# Tuning an antibody Fv against an ArsR-type helix-turn-helix domain

The target, an HTH arsR-type domain-containing protein from Methanobrevibacter: MEEELIEVISIVQSSENIEKILNYLENRIKTPTKIAKALNLSQANVSRTLKKLMKYGLVEILNPSVKVGRLYTITDLGKKALYYAKK

The starting Fv: VH: QVQLQESGPGLVKPSETLSLTCTVSGGSVSASFSLQGWIRQPPGKGLEWIGSIFLLVNIKYNPSLKSRVTISVDTSKNQFSLKMNSMTAADTAVYYCARNWNDYDPDDDDYHPVAFYYWGQGTLVTVSS VL: QSALTQPPSVSGAPGQRVAISCTGSSAGFVGSIIVHWYQQLPRTAPKLLIYGNSKRPSGVPDRFSGSQSGTSASLVITGLQPEDEADYFCQSSDGSLSRFVFGTGTKVTVL

Binder residues carry a VH or VL prefix and are numbered sequentially along each chain; unprefixed residues are the target's. The site spans the target's N27–T31 and L62–S65 loops, strand residues such as E60 and T73, and helical residues including K34, D76, K79 and Y83.

All structures and binding effects here are computed, not measured, and may be mistaken. Each step tests a mutation on the template, the best design so far.

## Step 1: VL S32G

Which is predicted to bind more tightly, the VL S32G variant or the template? The template. This CDR-L1 serine only grazes E26, and glycine keeps no stable contact. So small a loss explains little, but glycine may also loosen the loop.

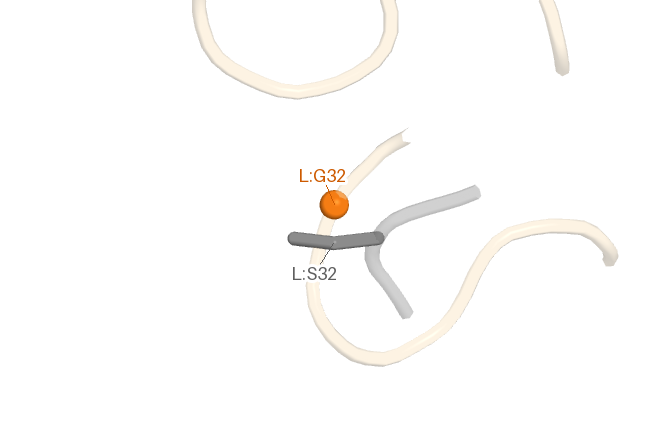
VL S32G, with old side chains gray, new ones orange and target residues blue in the close-ups, though here no target residue is near enough to draw. Here and below, any dashes link polar atoms that lie close in one sampled model; the discussion ignores those that don't recur across predictions.

## Step 2: VH D107F

Is predicted binding preserved, improved or reduced by VH D107F? Reduced. The CDR-H3 aspartate forms a salt bridge with K34, which phenylalanine merely brushes. New CDR-L3 contacts with T73, E60 and I29 do not compensate, suggesting that this lysine favors a charged or polar partner.

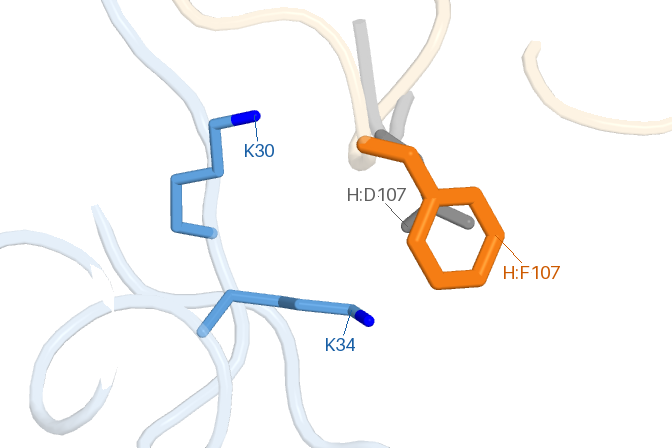
VH D107F with target K30 and K34.

## Step 3: VL G95R

Is the VL G95R variant a weaker or stronger partner in the model? Much weaker, it appears. The CDR-L3 glycine lies lightly against I29, L62, T73 and K79. With arginine, no reliable binding arrangement emerges. A long cation may be hard to accommodate near K79, but there are no dependable contacts to confirm this.

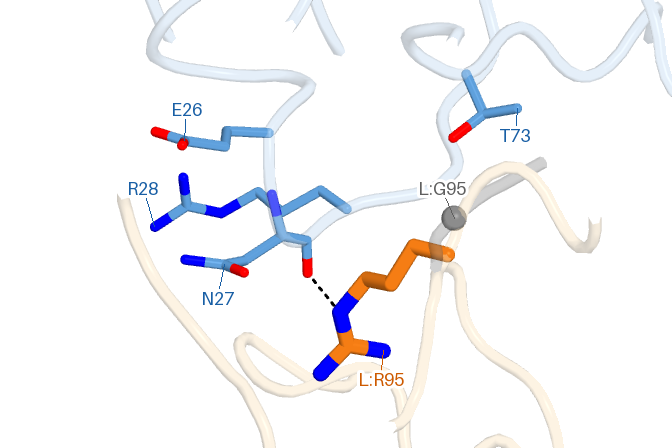
VL G95R with target E26, N27, R28 and T73.

## Step 4: VL D94E

Is the computed effect of VL D94E on affinity positive, negative or null? Roughly null. This CDR-L3 aspartate sits near the like-charged D76, and glutamate keeps that mismatch. VL R99 loses its salt bridge to D76, while VH L55 gains packing on L62 and VL S96 on T73. The template stays.

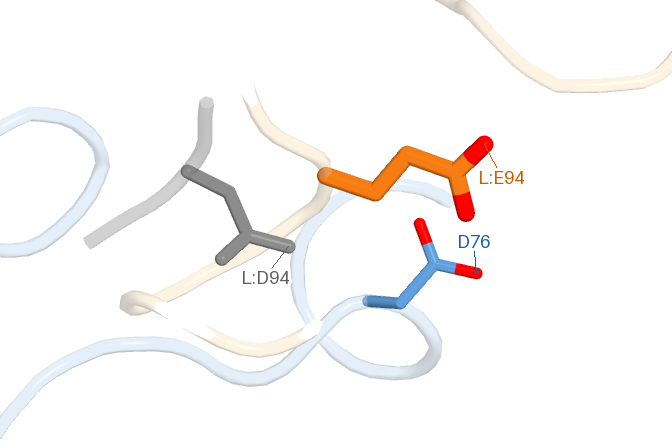
VL D94E with target D76, the old binder overlaid on the new pose.

## Step 5: VL V30I

Does the prediction for VL V30I come out better, worse or tied? About tied. Valine in CDR-L1 rests against K80 and Y83, and the larger isoleucine also reaches Y84. Either branched hydrophobic side chain seems to serve, and valine stays.

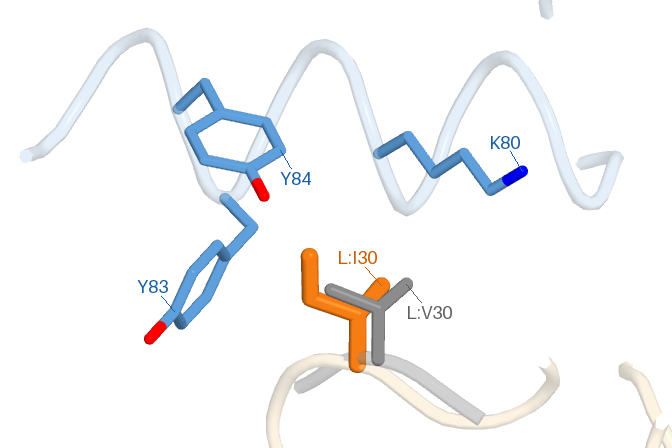
VL V30I with target K80, Y83 and Y84.

## Step 6: VL G95W

How is modelled binding affected by VL G95W? Hardly at all. Tryptophan replaces glycine's glancing contacts with packing on L62. VH L55 gains L62 and VH P106 gains L71, but the salt bridge from VH K60 to E60 disappears. Gains and losses may cancel, and the template is unchanged.

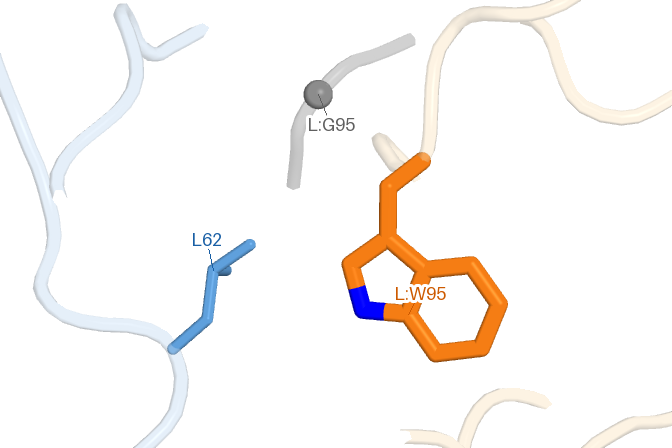
VL G95W with target L62, the old binder overlaid on the new pose.

## Step 7: VH N58L

Between the VH N58L variant and the template, which is expected to hold the target more tightly? The template. The CDR-H2 asparagine both packs against L62 and hydrogen-bonds to its backbone. Leucine can only pack. VH F54 also loses L62 and VH K60 loses E60, so the hydrogen bond may help seat the whole loop.

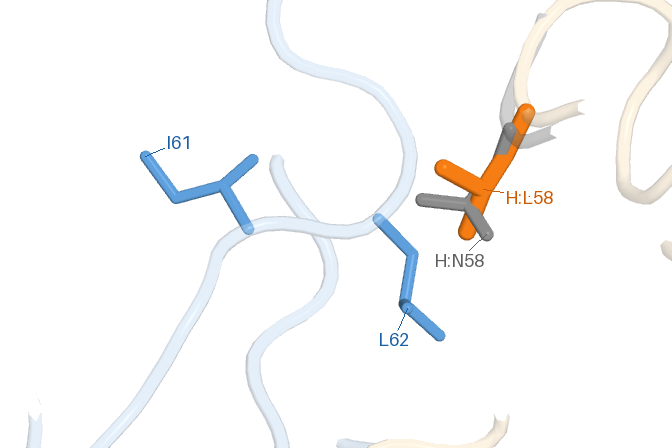
VH N58L with target I61 and L62.

## Step 8: VH N58D

Does VH N58D preserve, improve or reduce computed binding? It reduces it. Aspartate has asparagine's shape but lacks its amide hydrogen-bond donor. The bond to the L62 backbone goes, packing fades, and VH K60 again loses E60, although VH D107 gains hydrogen bonds and packing at T31. The amide itself seems to matter.

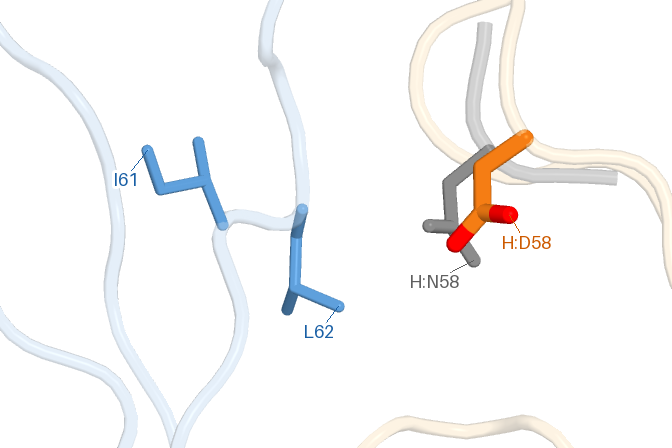
VH N58D with target I61 and L62.

## Step 9: VL G95H

Does VL G95H make a weaker or stronger predicted partner? Weaker, it appears. Where glycine makes only faint contact, histidine packs against E26, N27, I74 and K79 and hydrogen-bonds to the E26 and N27 backbones and to the N27 and K79 side chains. VH L55 also gains L62. These richer contacts do not explain the decline.

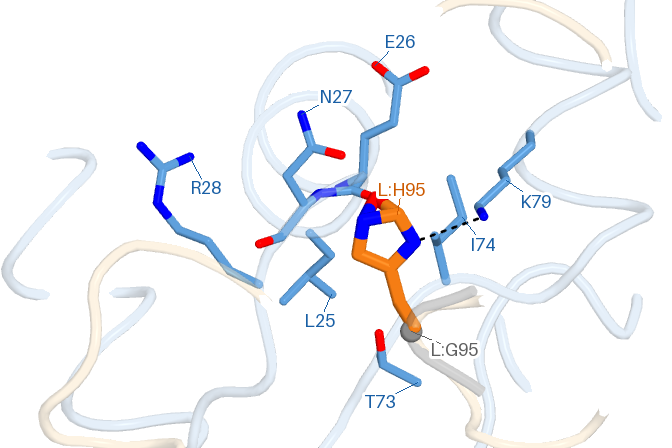
VL G95H with target L25–R28, T73, I74 and K79.

## Step 10: VH L55I

Is the expected effect of VH L55I positive, negative or null? Essentially null. Both isomers pack against N63 from CDR-H2, so the branching seems unimportant. A new hydrogen bond from the VL G95 backbone to T73 brings no evident benefit, and leucine stays.

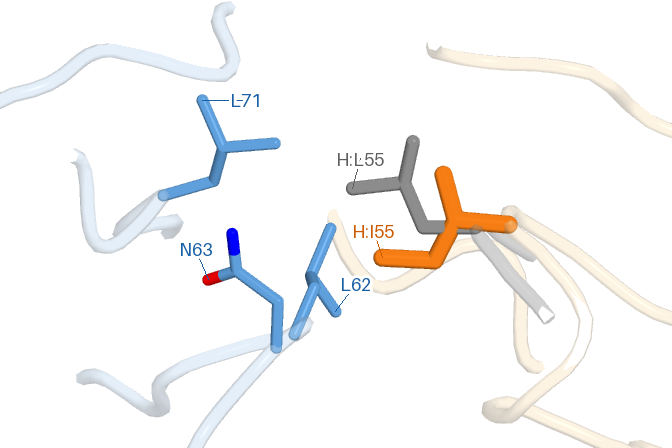
VH L55I with target L62, N63 and L71.

## Step 11: VL D94S

Is VL D94S predicted to be better, worse or a tie? Better. Serine removes the negative charge beside D76 and only skims that residue. The VL G95 backbone now hydrogen-bonds to D76, VL V30 gains K79 and VH L55 gains L62, although VL R99 loses its salt bridge. Since glutamate brings no gain here, relief of repulsion is the likely reason. This variant becomes the template.

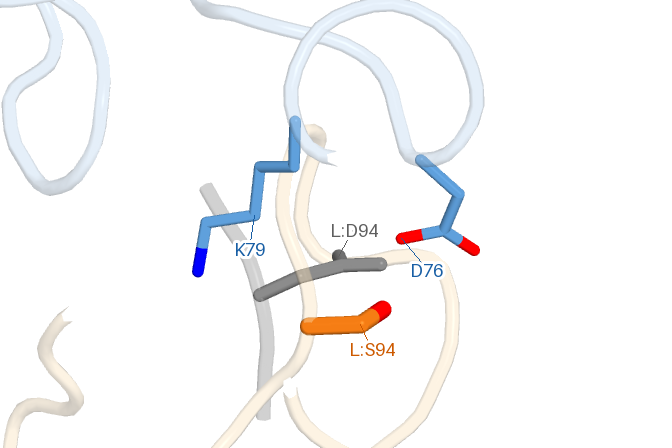
VL D94S with target D76 and K79.

## Step 12: VL G95A

How does VL G95A affect predicted binding? Positively. The glycine's backbone bond to D76 gives way to light alanine contacts with L25, E26, I29, T73 and I74. VL S96 loses a backbone bond to I74, but VL R99 regains D76 and the VL S32 backbone bonds to K79.

A methyl group may steady the loop without the rearrangements that larger residues require, though those are tested only alongside VL D94. The mutation joins VL D94S in the template.

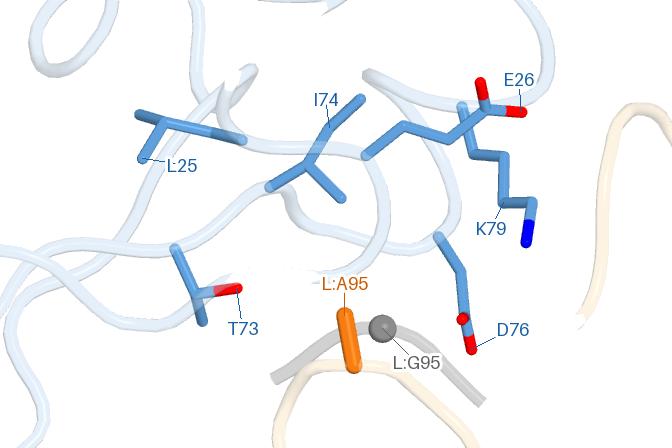
VL G95A with target L25, E26, T73, I74, D76 and K79.

## Step 13: VL S32D

Which binds more tightly in the model, the VL S32D variant or the template? Neither; they look equivalent. Serine now hydrogen-bonds through its backbone to E26 and K79, and aspartate keeps the K79 bond. Backbone contacts may explain why the side-chain swap matters little. Serine stays.

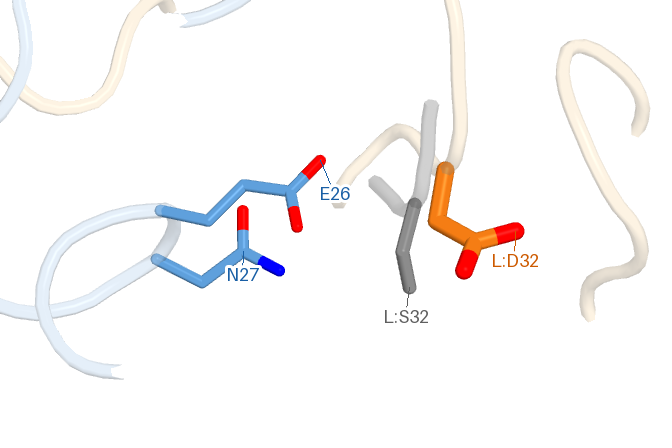
VL S32D with target E26 and N27.

## Step 14: VH V57E

Is modelled binding preserved, improved or reduced after VH V57E? Improved. This CDR-H2 valine packs on N63 in the starting design but has no lasting contact in the template. Glutamate packs against N63 and S65 and hydrogen-bonds to both the backbone and side chain of S65, while VH N58 regains packing on L62. Its reach and carboxylate probably suit this polar loop. The template takes on the mutation.

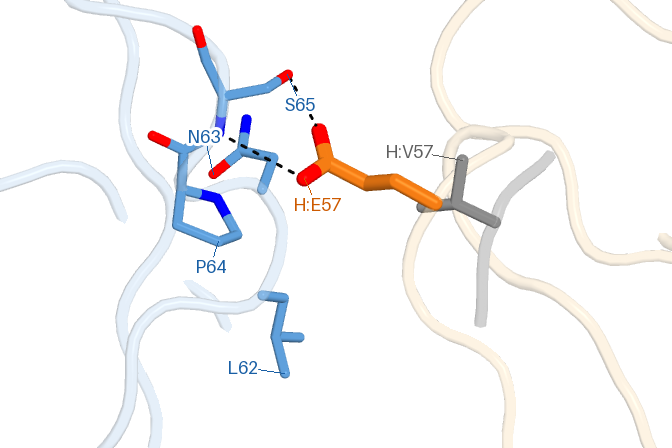
VH V57E with target L62, N63, P64 and S65.

## Step 15: VL S32G

On this template, is VL S32G expected to give a weaker or stronger partner? Weaker, it appears. Serine's backbone bonds to N27 and K79 shrink to a faint touch on K79. VH P106 loses I29 and K30, and VH N58 loses its L62 packing, although VH D110 gains a salt bridge with R28. With aspartate tolerated and glycine unfavorable on both templates, loop flexibility is a plausible cause. The template stays.

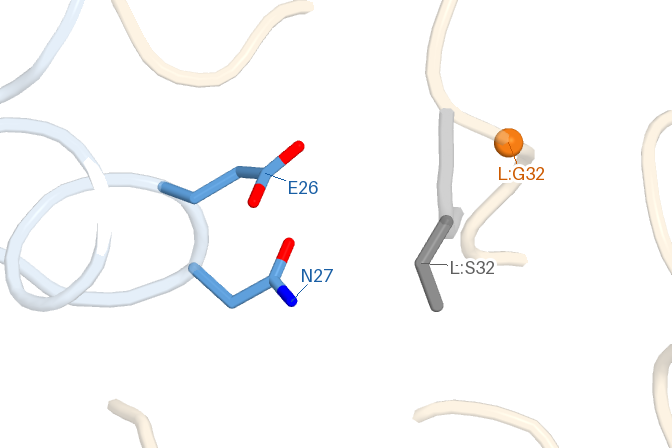
VL S32G with target E26 and N27.

## Step 16: VH N58W

Is the predicted effect of VH N58W positive, negative or null? Strongly negative. Tryptophan packs against E60 and L62 but gives up asparagine's bond to the L62 backbone. In CDR-H3, VH D108 loses its backbone bond to K30, and VH D109 its salt bridges to K34 and K37. New contacts with P64, T73 and D76 do not make up for this. The bulky ring may shift the whole Fv, and asparagine stays.

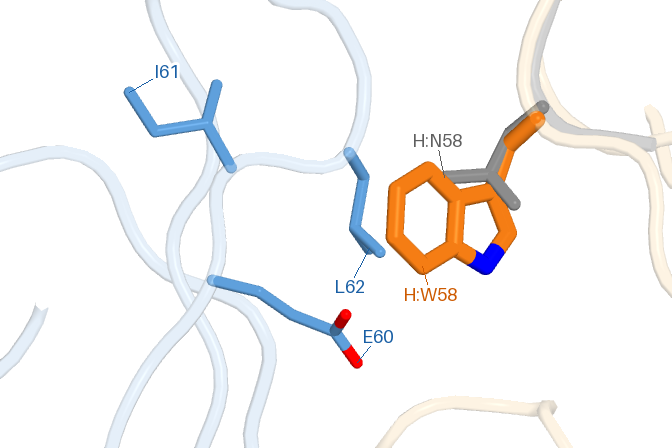
VH N58W with target E60, I61 and L62.

## The resulting design

The best design carries VH V57E + VL D94S + VL G95A. It is predicted to bind far better than the starting Fv, with a confidently modelled interface.

Its sequence: VH: QVQLQESGPGLVKPSETLSLTCTVSGGSVSASFSLQGWIRQPPGKGLEWIGSIFLLENIKYNPSLKSRVTISVDTSKNQFSLKMNSMTAADTAVYYCARNWNDYDPDDDDYHPVAFYYWGQGTLVTVSS VL: QSALTQPPSVSGAPGQRVAISCTGSSAGFVGSIIVHWYQQLPRTAPKLLIYGNSKRPSGVPDRFSGSQSGTSASLVITGLQPEDEADYFCQSSSASLSRFVFGTGTKVTVL

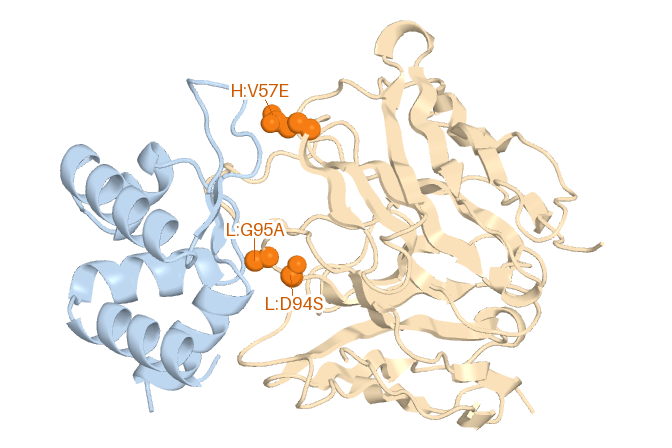
The final complex, with the target pale blue, the binder pale orange and side chains that differ from the start as orange spheres.

## What this target wants

Along E60–S65, the predictions favor precise hydrogen bonding surrounded by hydrophobic packing. Keep asparagine at VH 58, since leucine, aspartate and tryptophan all lose the L62 backbone bond and fare worse. Glutamate suits VH 57 opposite S65, and leucine or isoleucine serves at VH 55. VH F33, VH F54 and VH K60 meet L71, L62 and E60 respectively, though none is tested by mutation.

Around K30–K37, the models favor an acidic CDR-H3. In the final design, VH D107 hydrogen-bonds to T31 and packs on K34, while VH D109 pairs with K34 and K37. Avoid phenylalanine at VH 107.

Near D76, they favor a small neutral serine at VL 94 over either acid, with VL R99 supplying the opposite charge. Alanine is preferred at VL 95, where tryptophan adds nothing, histidine is worse and arginine far worse. In CDR-L1, the predictions favor valine or isoleucine at VL 30 against K80 and Y83, and serine or aspartate at VL 32, where glycine is best avoided.